A binder for this site on the DUF3990 domain-containing protein from uncultured Fibrobacter sp. faces a mixed surface. Leucine, isoleucine and phenylalanine side chains lie among charged residues and exposed backbone, so the chemical problem is to cover nonpolar groups without leaving polar ones unpaired. All structures and binding outcomes here are computed rather than measured.

Target sequence: MGERSLILYHGTDSKILTPDLTKCNAYRDFGRAFYLSYNKGLARNWAEKKNRTQAKVNGYGLVLNNVEDGCLKIKRFKADEKWAKFVYENRTKEGYVRPDYDIVIGPIADNTLQDWFNKLDEEGLSFSAIAPKIRYEKFKDNQFAFCSSRAIKLLKWVACQ

Starting minibinder, 63 residues: MSEAYNRFLSSEEQEFLFFAFARGHRKKAEALFDKFDRLERSGRISPAVVEREFEAFAREVRN

At the start, binder helix 2 lies against target Y38, L62, L64, V67, I74, R76 and I105. Helix 1 meets target I7, and helix 3 faces target R4. Mutations always refer to the binder, and each variant is built on and compared with the reference, the best design so far.

Does the E15R+E30R variant show enhanced predicted affinity over the starting design?

Result: No, greatly diminished. Binder E15 forms a salt bridge with target R76, hydrogen-bonds to N142 and touches F144, while binder E30 rests on target M1. The variant cannot be placed reliably. Arginine at 15 would plausibly repel target R76, though either charge reversal may contribute.

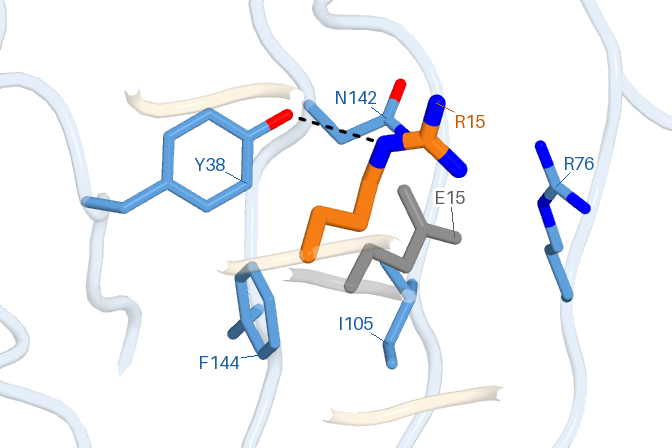
E15R beside target R76, N142 and F144, with the old side chain gray, the new one orange and target residues blue. Dashes in these pictures mark polar contacts in a single prediction; the text counts only contacts that most of the models share.

Would N6F+A22R+G24F be expected to bind less well than the reference?

Result: Yes, far less well. Binder N6, A22 and G24 hydrogen-bond to target I7, G70 and D69, respectively. No dependable complex emerges for the variant. Phenylalanine cannot replace asparagine's side-chain hydrogen bond, and bulk at 22 and 24 may disturb the turn after helix 2.

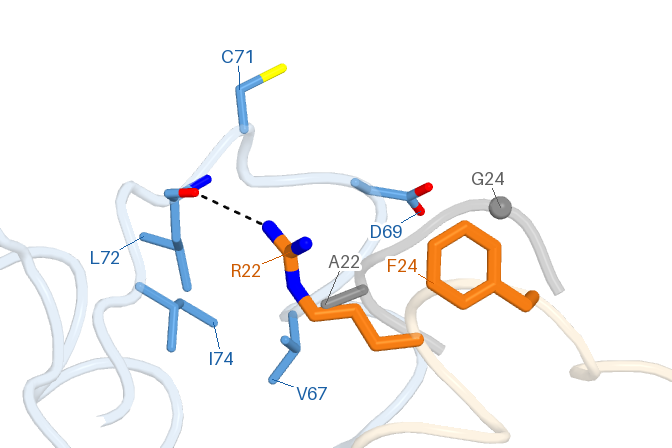
A22R and G24F near target V67, D69, L72 and I74.

Is F19D+F21I+G24N favourable or unfavourable for modelled binding?

Result: Unfavourable. Binder F19 covers target I74, R76 and I105, and binder F21 covers target L64 and V67. The new arrangement is uncertain, but putting a charged aspartate against isoleucines is a likely cost, inseparable here from the other mutations.

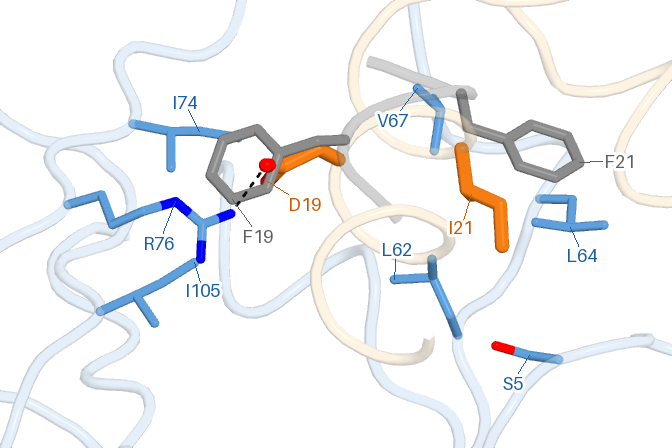
F21I and F19D with target L64, V67, I74, R76 and I105.

Does S11T+F18L+E30Q represent an improvement in predicted binding?

Result: No, a regression. Binder F18 sits among target L62, V67, I74 and I105, a hydrophobic patch that the smaller leucine may fill poorly. The hydrogen bond from binder S11 to target D141 could also suffer, but the variant's structure is too uncertain to tell.

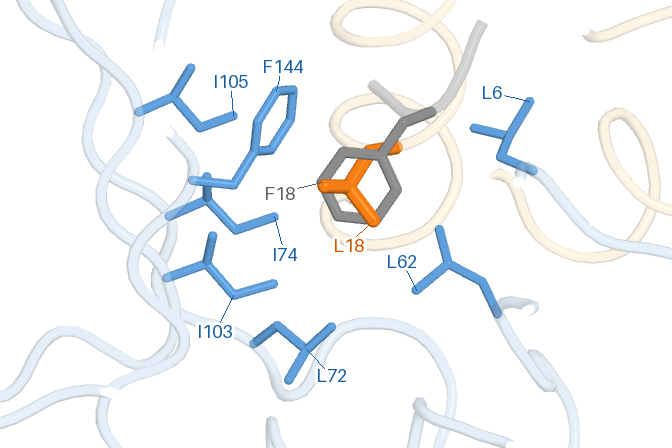
F18L among target L62, I74, I103 and I105.

Does E15Y enhance computed affinity over the reference?

Result: No, it is sharply diminished, and the binder has no reliable placement. This single mutation shows that position 15 matters by itself. Tyrosine is bulkier and uncharged, so losing the salt bridge to target R76 is a likely cause.

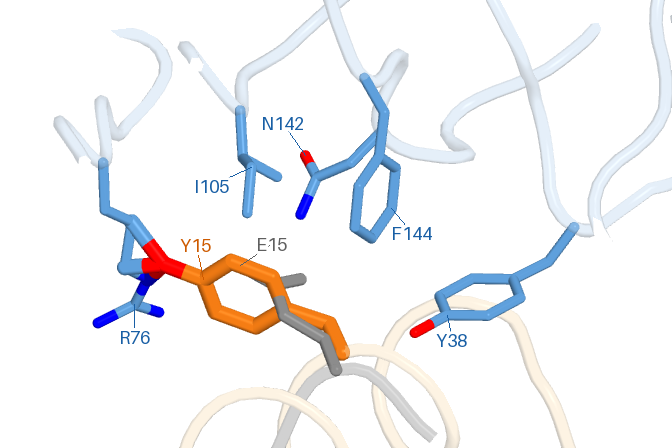
E15Y beside target R76, I105, N142 and F144.

Would E3Y+N6Q+F33L be predicted to bind less well than the reference?

Result: No, it is predicted to bind better and becomes the reference. Binder E3 has no stable partner, whereas Y3 lies against target S5 and I7. Binder Q6 keeps the hydrogen bond to the target I7 backbone and also reaches L6. Binder L33 still touches target R4 but gives up L64. Added coverage of the target strand may outweigh that loss, although no mutation is tested alone.

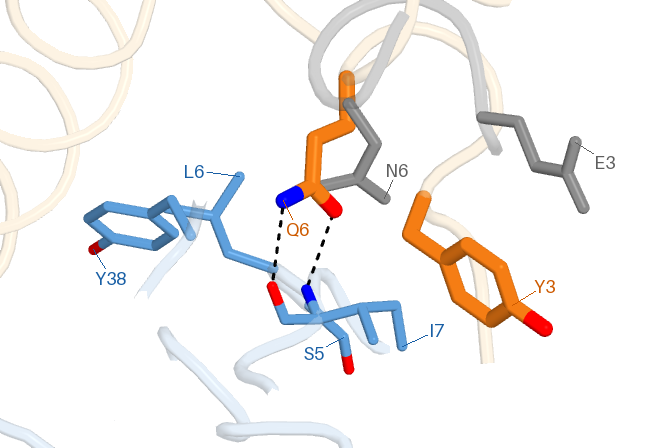
N6Q and E3Y alongside target S5, L6 and I7.

Is Q14L favourable or unfavourable for predicted binding?

Result: Favourable, and it is carried forward. Both side chains rest against target Y38, but leucine probably suits the aromatic ring better than a polar amide does. The L14 backbone also gains a hydrogen bond to that tyrosine, and binder A22 recovers a backbone hydrogen bond with target G70 that the previous step loses.

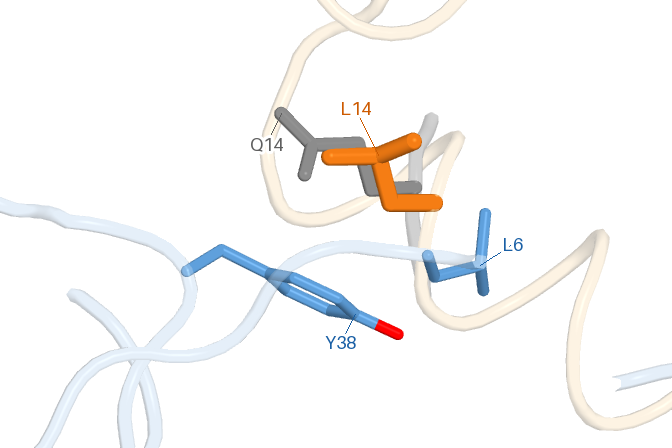
Q14L next to target L6 and Y38.

Does E15L+F19Y+E30T improve modelled binding?

Result: No, it is a large regression. Binder L15 touches target R76 and I105 but offers neither the salt bridge nor the hydrogen bond to N142. Binder Y19 retains only target I74, and T30 has no lasting contact. Binder E12 now pairs with target R76, apparently without making up for these losses.

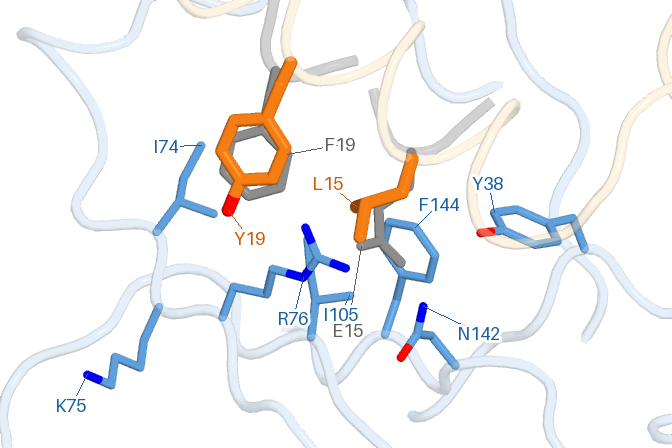
E15L and F19Y with target I74, R76, I105 and N142.

Does the R23K variant show enhanced predicted affinity?

Result: No, diminished. In the reference, binder R23 hydrogen-bonds to the backbone of target I74, whereas lysine forms a salt bridge with target D69. Some contacts at the binder's N-terminus also disappear. Since the charge is unchanged, arginine's reach and hydrogen-bonding geometry may be what counts.

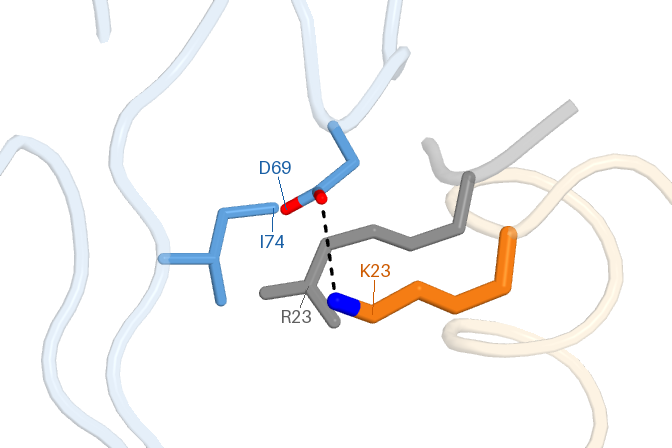
R23K with target D69 and I74.

Would M1R+F19W+R26E be expected to bind less well than the reference?

Result: Yes, much less well. Binder M1 touches target S5, K156 and V158, contacts that arginine fails to hold, while W19 keeps the partners of F19. Binder R26 donates hydrogen bonds to the backbone of target L64 and V67. Glutamate cannot do so and sits near target E68, making repulsion a plausible part of the penalty.

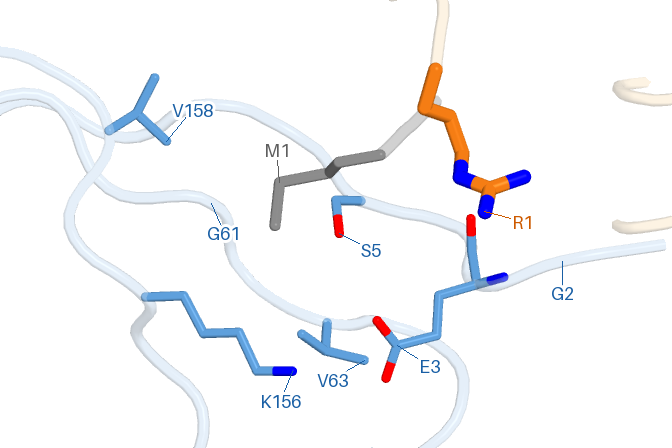
M1R near target S5, K156 and V158.

Is Y3I+L33S favourable or unfavourable for computed binding?

Result: Strongly unfavourable. Binder position 3 trades target I7 for S5 and L6, and S33 still touches target R4, as L33 does. Some contacts from the binder's N-terminus vanish. Serine's smaller nonpolar surface may matter, but the contacts do not readily explain so large a drop.

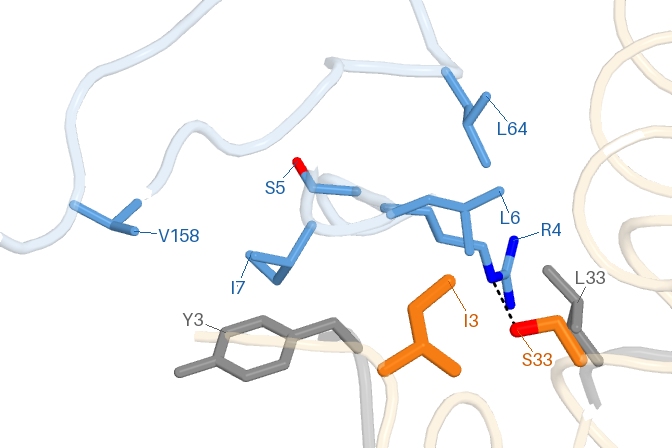
Y3I and L33S with target R4, S5, L6, I7 and L64.

Does Q6W+L14N+F19Y represent an improvement in predicted binding?

Result: No, a severe regression, with no trustworthy bound structure. Tryptophan may not preserve the hydrogen bond from binder Q6 to target I7, asparagine returns a polar amide to the surface of target Y38, and tyrosine adds a hydroxyl near target I74. Any of these could contribute.

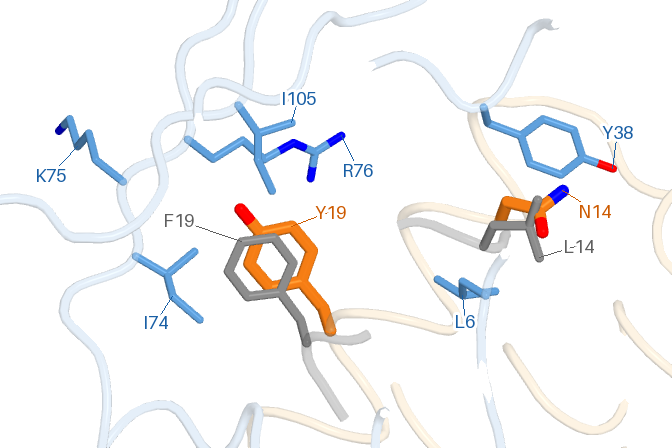
F19Y and L14N with target Y38, I74, R76 and I105.

Does Y5F+F19L show enhanced modelled affinity over the reference?

Result: Yes, enhanced, and both mutations are kept. Binder F5 stays against target L6 while giving up tyrosine's hydrogen bond to the target S5 backbone. Binder L19 keeps target I74 but leaves R76 and I105, and binder E15 now nestles against target R76. The smaller leucine may give that charged pair more room, although the contacts alone do not settle why the variant gains.

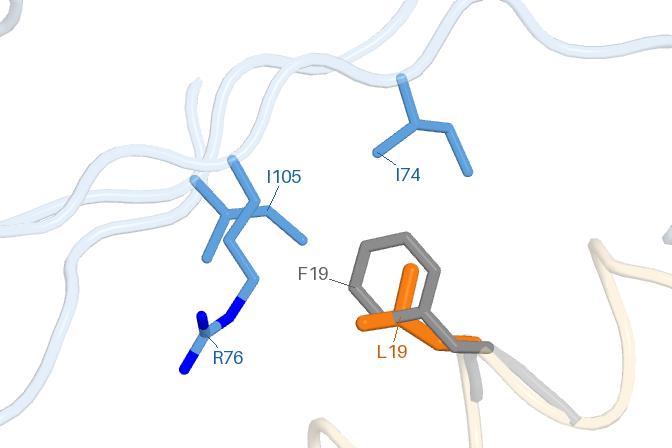
F19L beside target I74, R76 and I105.

Would Y3S+Q6L+D34E be predicted to bind less well than the reference?

Result: Yes, less well. Binder S3 hydrogen-bonds to target R4 instead of covering S5 and I7. Leucine at 6 loses the hydrogen bond to the target I7 backbone, and binder E34 only grazes target R4, where D34 forms a salt bridge. Keeping the charge evidently does not guarantee keeping the pairing.

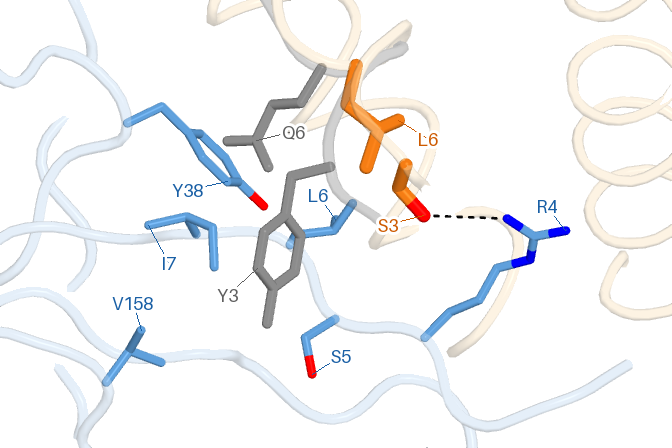
Q6L and Y3S alongside target R4, S5, L6 and I7.

Is Q6Y+R26E+D34S favourable or unfavourable for predicted binding?

Result: Very unfavourable, and the binder shifts on the target. Binder Y6 still hydrogen-bonds to the target I7 backbone and now touches Y38. However, binder E26 loses the hydrogen bonds to target L64 and V67, and S34 loses the salt bridge to target R4. Removing these anchors from helix 3 may explain both the shift and the decline.

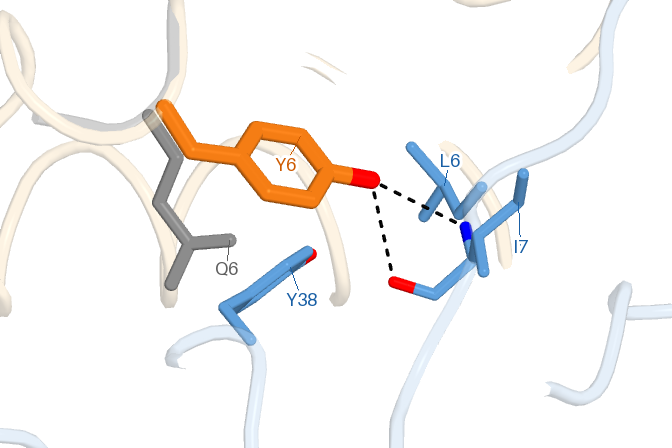
Q6Y near target L6, I7 and Y38, with the old binder laid onto the new pose.

Does F21Y+D37E improve computed binding?

Result: No; it is neither better nor worse, and the reference stays. Binder Y21 keeps target L64 but loses V67, while E37 preserves the salt bridge that D37 makes with target R4. Binder L17 gains contact with target L6, so modest gains and losses may cancel.

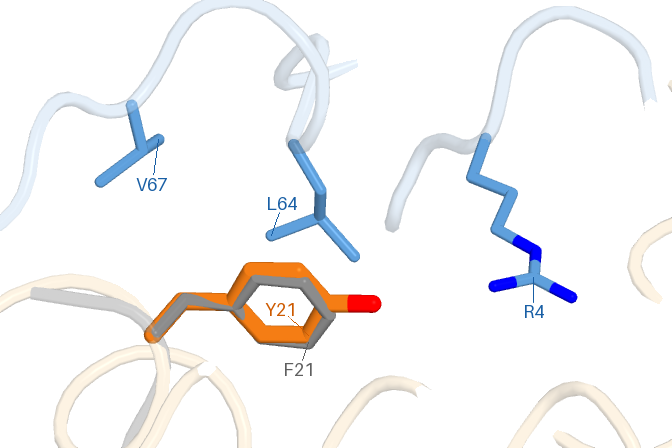
F21Y with target R4, L64 and V67.

Does F21Y+L33F+D37E show enhanced predicted affinity over the reference?

Result: Yes, enhanced, and all three mutations are kept. Binder F33 reaches target L64 as well as R4, Y21 covers target L64 and V67, and binder E30 joins D34 and E37 in pairing with target R4. Only L33F separates this variant from the preceding one, so restoring phenylalanine supplies the gain in this background, probably by filling the space beside target L64. The earlier F33L may simply have travelled with helpful mutations.

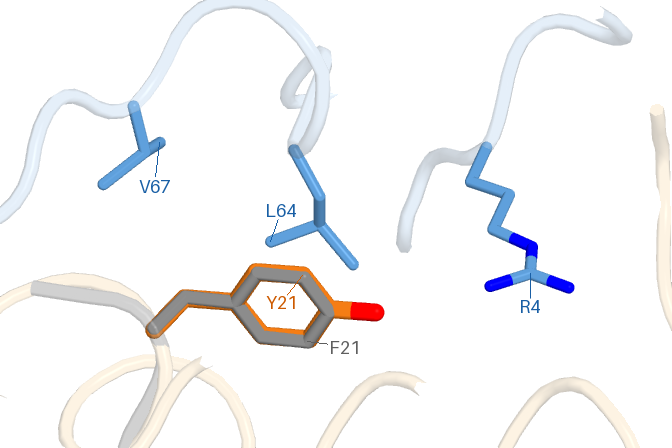
F21Y in this variant, beside target R4, L64 and V67.

This last variant is the best overall, with a confidently modelled interface and far better predicted binding than the start. It carries E3Y+Y5F+N6Q+Q14L+F19L+F21Y+D37E.

Final sequence: MSYAFQRFLSSEELEFLFLAYARGHRKKAEALFDKFERLERSGRISPAVVEREFEAFAREVRN

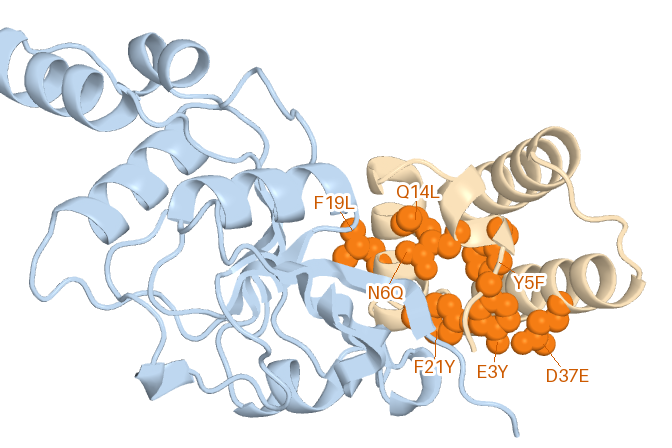
The whole final complex, with the target pale blue, the binder pale orange and side chains that differ from the start as orange spheres.

The predictions favour a largely hydrophobic face on binder helix 2: leucine at 14 against target Y38, phenylalanine at 18 among target L62, V67, I74 and I103, and leucine at 19 on target I74. Aromatic rings at binder 21 and 33 cover target L64, and binder F5 and L17 cover target L6. Binder Y3 loses its contacts in the final complex, so its role is uncertain.

Around that face, they favour specific polar partners: glutamate at 15 for target R76 and N142, glutamine at 6 for the target I7 backbone, arginines at 23 and 26 for the backbone of target I74, L64 and V67, and acidic side chains at 30, 34 and 37 around target R4. The evidence is most direct for binder positions 14, 15, 23 and 33; the rest comes from combined mutations or modelled contacts. The predictions argue against removing the acid at 15 or swapping lysine into 23 and, less directly, against an acid at 19 or 26 and small polar residues at 14 or 33.